The target was the ferredoxin subunit of a bacterial bifunctional 3-phenylpropionate/cinnamic acid dioxygenase.

Target sequence: MGKIKVLNIDDLDNNQSKVINVEDKEIAVFNVDGEFFAIDDKCSHADESLSEGEVYDCKVECPAHGAEFDLKTGEALTPPASKGVTCYKTTTDENSIYIEVEKDA

Starting antibody Fv, with the heavy chain (HC) and light chain (LC) each numbered sequentially: VH: QVQLQQSGPRLVRPSQTLSLTCAISGDSLSSTKTYWSWIRQSPSRGLEWLGRTFYYGSWKNDYAVSVKSRITVNPDTSRNQFTLQLNSVTPEDTALYYCARSTVSEMGGYRGFDYWGQGTLVTVSS VL: QSALTQPASVSGSPGQSITISCTGTSSDIGKFNIVSWYQQHPDKAPKVLLYEVSKAPSGVSSRFSGSKSGNTASLTISGLQAEDQADYHCSSYRSRSQWVFGGGTKLTVL

Structure prediction before any mutation:
Amino acid sequence: MGKIKVLNIDDLDNNQSKVINVEDKEIAVFNVDGEFFAIDDKCSHADESLSEGEVYDCKVECPAHGAEFDLKTGEALTPPASKGVTCYKTTTDENSIYIEVEKDA
Amino acid sequence: QVQLQQSGPRLVRPSQTLSLTCAISGDSLSSTKTYWSWIRQSPSRGLEWLGRTFYYGSWKNDYAVSVKSRITVNPDTSRNQFTLQLNSVTPEDTALYYCARSTVSEMGGYRGFDYWGQGTLVTVSS
Amino acid sequence: QSALTQPASVSGSPGQSITISCTGTSSDIGKFNIVSWYQQHPDKAPKVLLYEVSKAPSGVSSRFSGSKSGNTASLTISGLQAEDQADYHCSSYRSRSQWVFGGGTKLTVL
Repeated sequence: MGKIKVLNIDDLDNNQSKVINVEDKEIAVFNVDGEFFAIDDKCSHADESLSEGEVYDCKVECPAHGAEFDLKTGEALTPPASKGVTCYKTTTDENSIYIEVEKDA
Repeated sequence: QVQLQQSGPRLVRPSQTLSLTCAISGDSLSSTKTYWSWIRQSPSRGLEWLGRTFYYGSWKNDYAVSVKSRITVNPDTSRNQFTLQLNSVTPEDTALYYCARSTVSEMGGYRGFDYWGQGTLVTVSS
Repeated sequence: QSALTQPASVSGSPGQSITISCTGTSSDIGKFNIVSWYQQHPDKAPKVLLYEVSKAPSGVSSRFSGSKSGNTASLTISGLQAEDQADYHCSSYRSRSQWVFGGGTKLTVL
């Protein structure tokens, strides 16, 4: 399990998102009212960026067909998505946002 | 041969709860990629989507913002039916109420409301 | 106030084509291609004519066609017939699991 700094807290304003690259993975990081969430940026249903999706009730709506994903778990909540996306544990210190990435066995 | 058959009272007093039932034949309430909605129609507001229930891993609901604080849509799988409850009604809730089915294709496209109940005119009056 | 604006009425003669518009904001109709059209005869439930802007269910006449450009969707009825006299409603998905309808259009066949 690796803990990687991905952003300064001041780099991600409330209700904003950013795509970051970690070990060739594109990960969307969301600030939802001061709480941070990280999931794969690619929608599991379509080749669309979830960081560009609308966020509400701690969910993100894919821009393609409106499939919704839970920001806390990565779970697909509505059709047309049939599978969730990877969810990454986030932690913070005074100044930084970190993501925990599983290492290959 | 999907059919939606509505039932429920036609007269409700202000401040009471409006309750309607939609019984389904020719399909299962638990069908995947299927939504079960309530829609109402009045001369002043036209057609208005109120909310839905659907099964996706668990039973889920979505409600129109305008009624979200007052509405509940409940599935009853044992009777293959779903209900509308709208609390604290006023005369502005007087309308023709429909239940309706909609589906999402394998490609993710929404197919509209393809089957409708017969409609129930509900009058809210003292 | 319907979120989608339709003309209140349109008319046409048998055999002609007519078009009914459905206009909203980017968020109400422009963002997705999830527009449906419904025909409603007096005292009847609506019947879906088109979905996903231009697709028709089995059994719906090819005289009904649809298009969308920007924030405006259109229903075109060609070869107008007396039985086409009805109310017509558009609907669209408006993100956050919300659905909206137009105010409806009364079509009179002259």

All structures and outcomes described here were predicted by computation, and none was checked by experiment.

The first variant, HC F54->E, replaced a CDR-H2 ring that lay against target P79. It ranked worse than the starting design, which remained the reference. The complex could not be modelled reliably, but a charged carboxylate was probably a poor partner for the nonpolar proline ring.

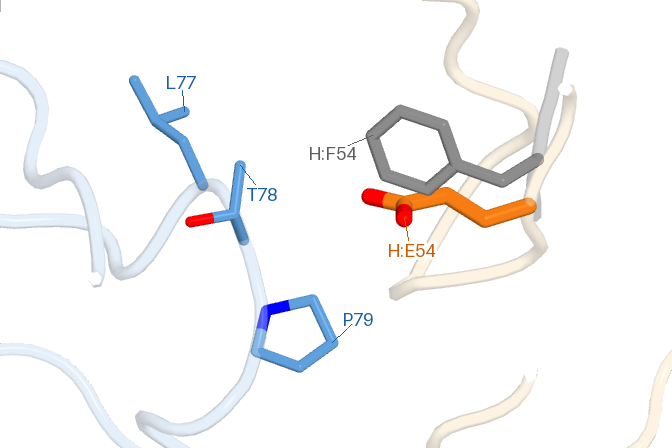
HC F54->E beside target L77, T78 and P79, with the old side chain in gray, the new one in orange and target residues in blue. Dashes in these pictures mark polar contacts in a single prediction; some don't hold up in repeat predictions, and the text doesn't count them.

HC Y35->V shortened a CDR-H1 side chain that also rested on target P79. This variant ranked better and became the reference. Valine only grazed P79, while HC Y56 gained contact with target A81 and S82 at the expense of L77, and HC K60 traded a hydrogen bond to the L77 backbone for a salt bridge with target E75. Removing bulk may have let CDR-H2 settle more favorably.

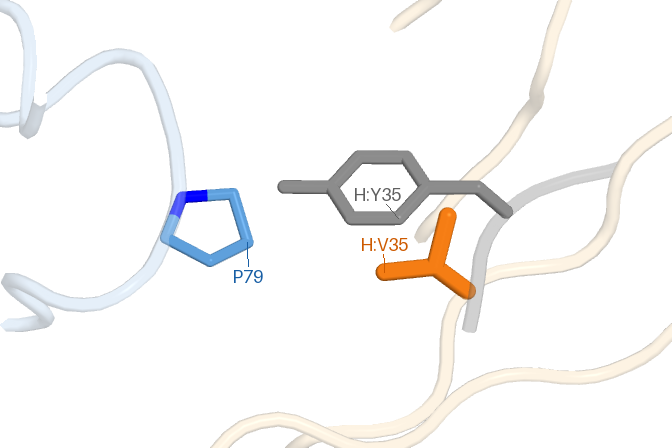
HC Y35->V beside target P79.

In HC S105->T/LC S97->L, the CDR-H3 serine had brushed target H45 and P80, and the CDR-L3 serine had hydrogen-bonded to target E68 through both backbone and side chain. The pair ranked worse. Threonine made no persistent contact, and leucine lay against target E68 and T78 without those bonds. Covering a carboxylate with hydrocarbon was a plausible cost, although this variant did not separate the substitutions.

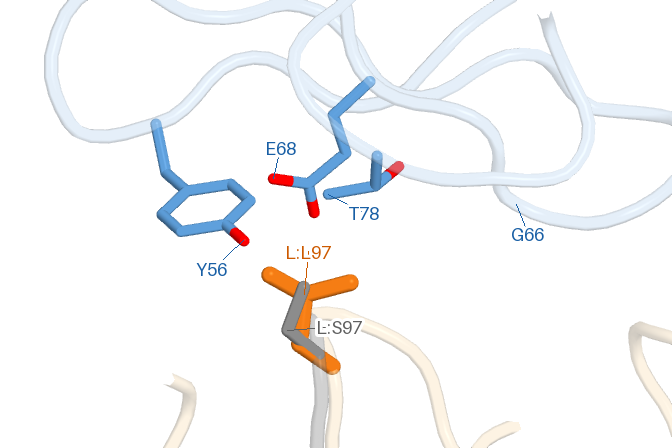
LC S97->L with target Y56, G66, E68 and T78.

HC Y56->D removed a CDR-H2 ring that covered target T78, P79, A81 and S82 and hydrogen-bonded to the A81 backbone. The ranking was essentially unchanged, and the reference was kept. Aspartate only skimmed target A76, and LC R96 lost its packing against target E54. The tyrosine apparently contributed less than its broad footprint suggested.

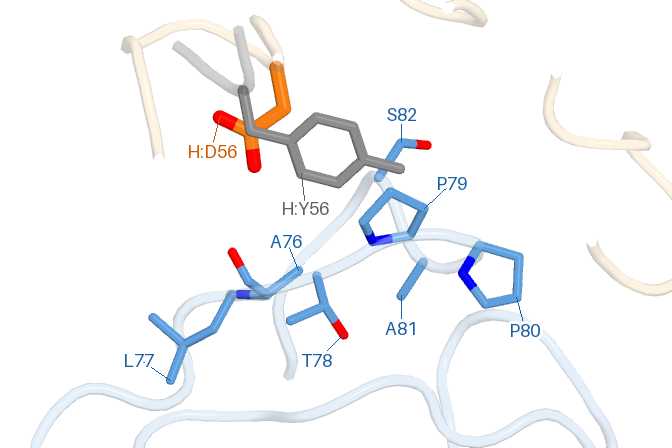
HC Y56->D along target residues A76 to S82.

LC S95->R lengthened a CDR-L3 residue in marginal contact with target E54 and E61. It ranked level with the reference and was not adopted. Arginine formed a salt bridge with E54, perhaps adding little because LC K31 and LC R96 already paired with that glutamate.

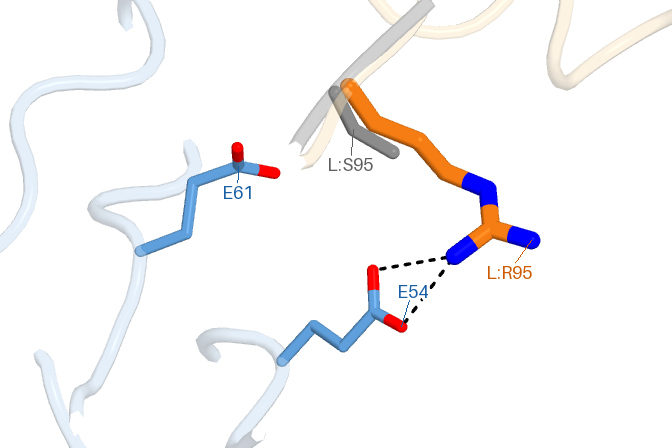
LC S95->R near target E54 and E61.

In CDR-L1, LC K31->N replaced a lysine that formed salt bridges with target E54 and E61. The variant ranked worse. Asparagine had no lasting contact with the target, and LC F32 lost touch with target P63. The shorter, neutral side chain presumably lacked the reach and charge to engage this acidic patch.

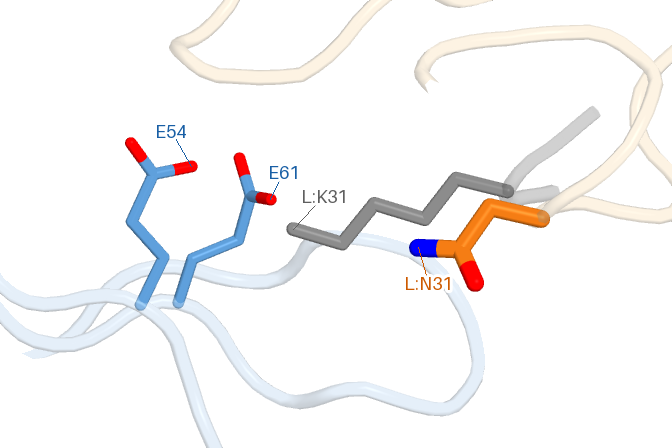
LC K31->N near target E54 and E61.

HC S105->T was then made alone, at the serine bordering target H45 and P80. The ranking hardly moved, and serine was retained. Threonine again found no stable partner, and HC Y56 lost its hydrogen bond to target A81. This pointed to LC S97->L as the likely liability in the earlier pair.

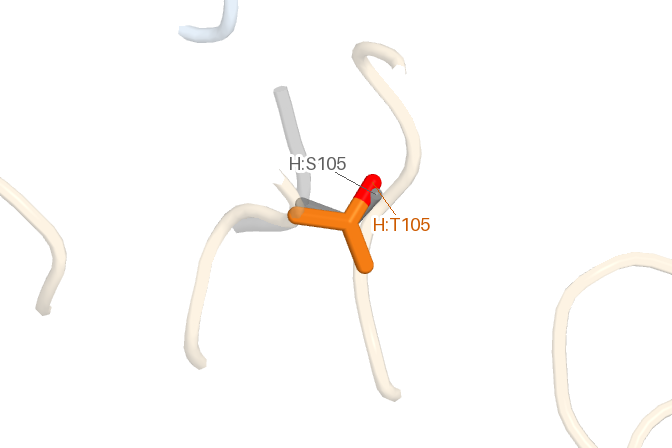
HC S105->T, with no target residue near enough to be drawn.

HC Y56->F/LC S95->H removed the hydroxyl that bonded to the target A81 backbone and enlarged the serine near target E54 and E61. Together they ranked worse. Phenylalanine preserved the ring contacts, histidine hydrogen-bonded to E54, and HC F54 gained contact with target L77. Since loss of the A81 bond had been tolerated before, the contacts offered no clear explanation.

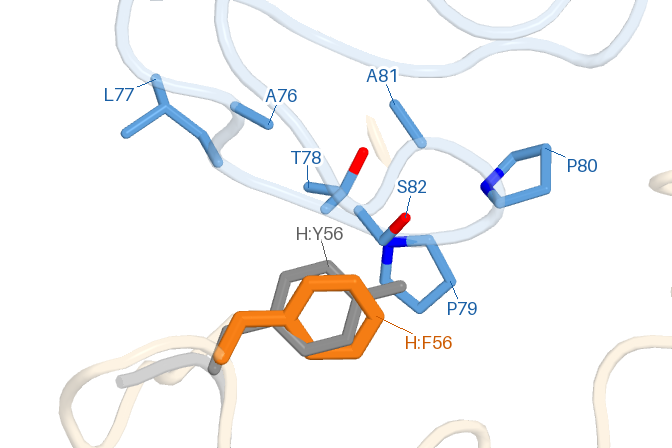
HC Y56->F along target residues A76 to S82.

HC Y56->F/LC F32->S removed the same hydroxyl along with a CDR-L1 ring that spanned target E61 and P63 to G66. This combination ranked far worse and gave no dependable model of the complex. Serine could hardly have covered that surface, making the lost LC ring a likely cause, though it was not changed alone.

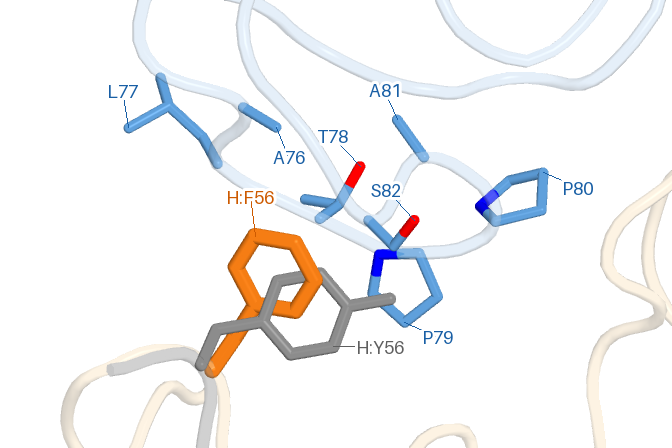
HC Y56->F, from the variant also carrying LC F32->S, along target A76 to S82.

LC R96->N altered a CDR-L3 arginine that lay against target E54 and Y56, formed a salt bridge with E54 and hydrogen-bonded through its backbone to target E61. It ranked far worse than the reference. The binding geometry was left uncertain, but asparagine probably could replace neither the charge nor the long packing surface of arginine.

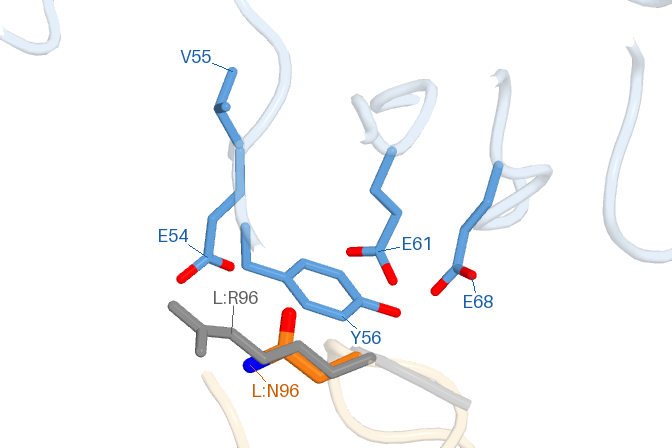
LC R96->N with target E54, V55, Y56, E61 and E68.

HC M107->D/LC Y93->F changed a CDR-H3 methionine lightly touching target H45 and H65, and a CDR-L3 tyrosine that contacted target E61 and G66 and hydrogen-bonded to E61. The pair ranked better, and both substitutions entered the reference. Aspartate grazed H65, while phenylalanine kept only G66. HC V35 and HC K60 gained packing with target P79 and L77, respectively, as HC V104 lost it with P79 and LC R96 with target E54. Replacing a little-used hydrophobic residue or reseating the loops may have helped, but neither substitution could be credited alone.

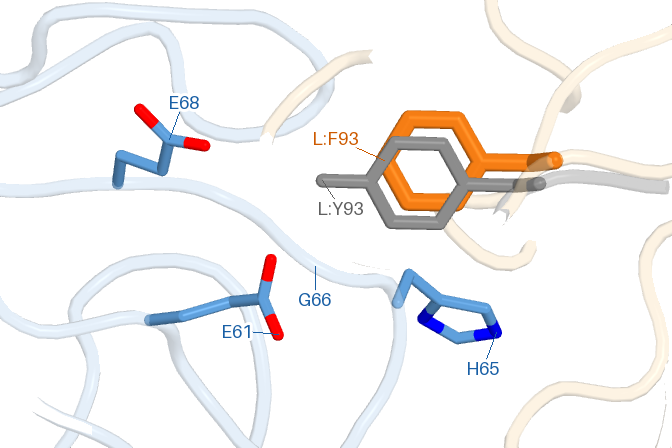
LC Y93->F with target E61, H65, G66 and E68.

LC F32->L/LC F93->V exchanged two rings for aliphatic side chains. The first had covered target E61 and A64 to G66, and the second had met G66. The result ranked far worse, and the Fv could not be placed with confidence. Hydrophobicity alone seemed insufficient, possibly because the surface around a glycine was better matched by a broad, flat ring at one or both positions.

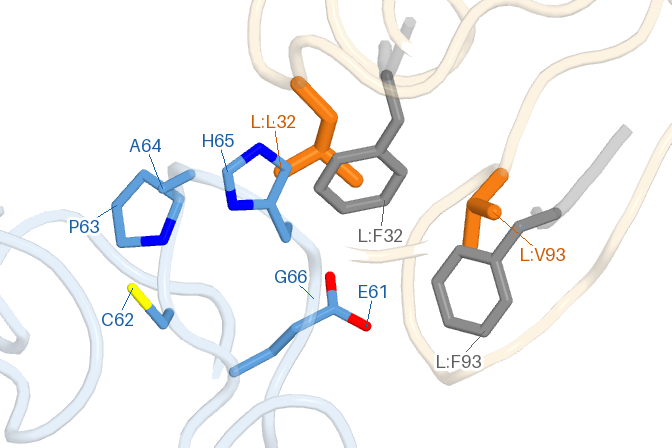
LC F32->L/LC F93->V along target residues E61 to G66.

LC S95->I put a branched hydrocarbon in place of the serine at the edge of target E54 and E61. It ranked worse. Isoleucine remained peripheral, but LC K31 lost its salt bridges to those glutamates, HC D62 came close to the like-charged target E68, and HC V104 replaced HC V35 against target P79. A wholly nonpolar group may have been ill suited to these charged surroundings.

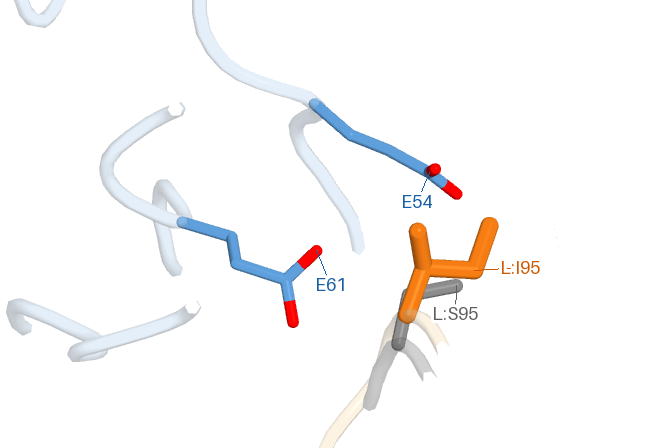
LC S95->I near target E54 and E61.

HC K60->W replaced the CDR-H2 lysine that paired with target E75 and leaned on target L77. This variant ranked far worse. Tryptophan still contacted both residues, and LC S95 gained a hydrogen bond to target E61, but the E75 salt bridge was gone. The site appeared to favor a flexible cation over aromatic bulk.

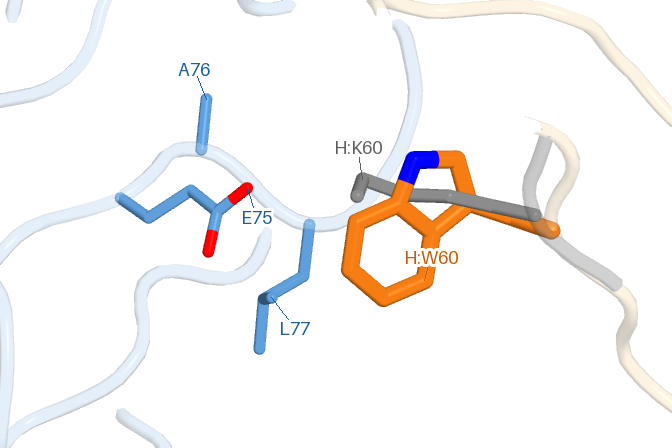
HC K60->W beside target E75, A76 and L77.

HC Y56->T shortened the residue that covered target T78, P79, A81 and S82 and bonded to the A81 backbone. It ranked better and was carried forward. Threonine hydrogen-bonded to the target A76 backbone instead, and LC S95 gained hydrogen bonds to target E54 and E61. These polar contacts may have outweighed a ring that had already seemed dispensable.

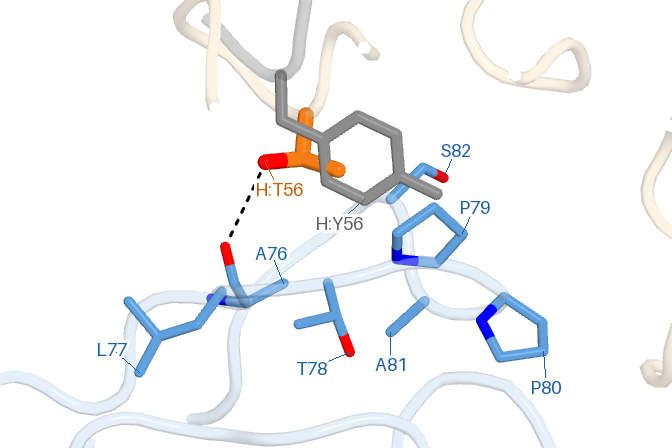
HC Y56->T along target residues A76 to S82.

HC T56->L/LC S95->T changed both of those residues, bonded respectively to target A76 and to target E54 and E61. The variant ranked better and became the reference. Leucine nestled against target A76, L77, T78 and S82, whereas LC T95 only brushed the glutamates and LC K31 lost its salt bridges to them. The leucine packing might have offset the lost polar contacts, but the separate contributions were unresolved.

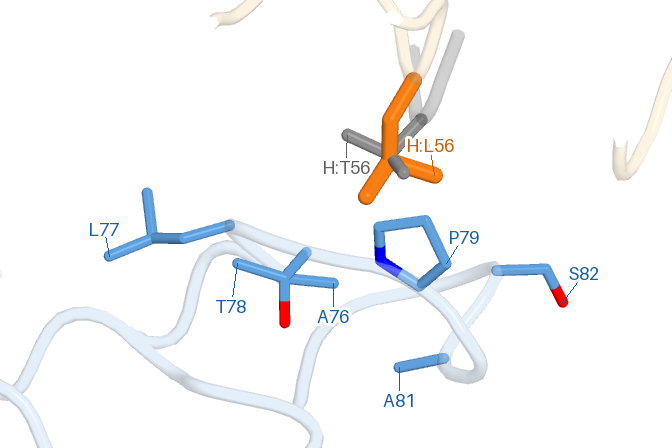
HC T56->L with target A76, L77, T78, P79, A81 and S82.

HC R52->Y/HC G109->E altered a CDR-H2 arginine in slight contact with target T78 and P79 and a CDR-H3 glycine just reaching target H65. It ranked far worse. Tyrosine stayed marginal and glutamate found no consistent partner, while HC L56 lost contact with target L77 and T78, and HC G108 lost its backbone hydrogen bond to target H45. Either original residue may have supported the loop shapes that positioned these neighbors.

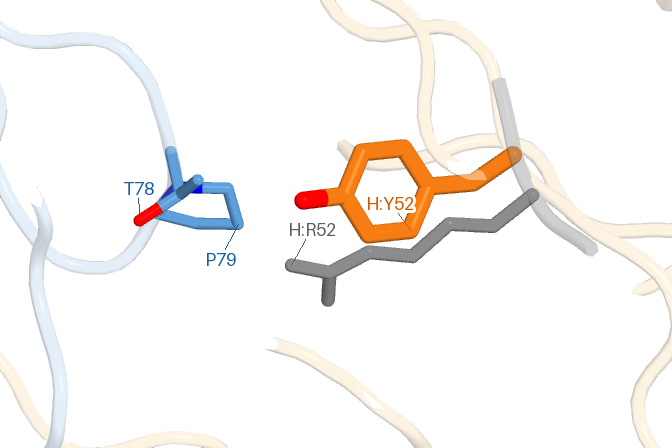
HC R52->Y beside target T78 and P79.

The best design overall carried HC Y35->V/HC Y56->L/HC M107->D/LC Y93->F/LC S95->T. It ranked far better than the start, and its interface was predicted with confidence.

Its sequence was: VH: QVQLQQSGPRLVRPSQTLSLTCAISGDSLSSTKTVWSWIRQSPSRGLEWLGRTFYLGSWKNDYAVSVKSRITVNPDTSRNQFTLQLNSVTPEDTALYYCARSTVSEDGGYRGFDYWGQGTLVTVSS VL: QSALTQPASVSGSPGQSITISCTGTSSDIGKFNIVSWYQQHPDKAPKVLLYEVSKAPSGVSSRFSGSKSGNTASLTISGLQAEDQADYHCSSFRTRSQWVFGGGTKLTVL

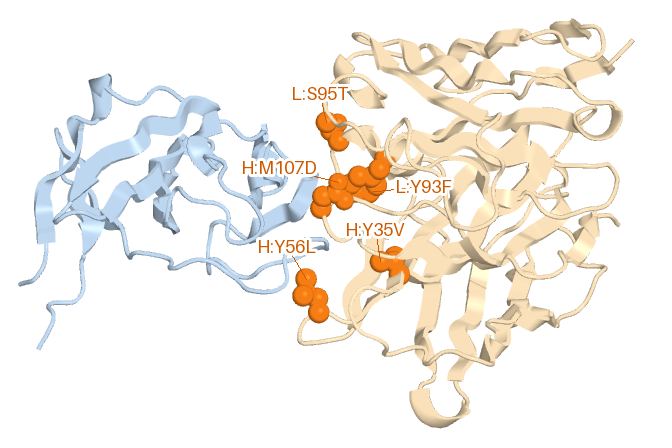
The whole final complex, with the target in pale blue, the Fv in pale orange and side chains differing from the start as orange spheres.

On the LC side, the predictions favored a long cation at R96 against target E54 and Y56, an aromatic ring at F32 across target E61 and P63 to G66, and probably a small hydrogen-bonding residue at S97 facing target E68. Lysine was preferred to asparagine at LC 31, although its salt bridges did not persist in the best design. That design kept a ring at LC 93 and a small hydroxyl-bearing residue at LC 95.

On the HC side, they favored a ring at F54 against target T78 and P79, a cation at K60 beside target E75, and side chains smaller than tyrosine at 35 (valine) and 56 (threonine or, alongside LC T95, leucine). HC V104 and Y110 met target P80, with Y110 also engaging target P79. The HC G108 backbone bonded to target H45 and H65, and LC I34 rested on H65, but none of these binder positions was varied.

The predictions argued against an acid at HC 54, tryptophan at HC 60, shortening and neutralizing LC K31 or R96, and purely nonpolar residues at LC 95 and probably LC 97. On the evidence of paired substitutions only, they also disfavored removing the LC rings at 32 and 93, or changing HC R52 and G109 to tyrosine and glutamate, however little those two residues touched the target.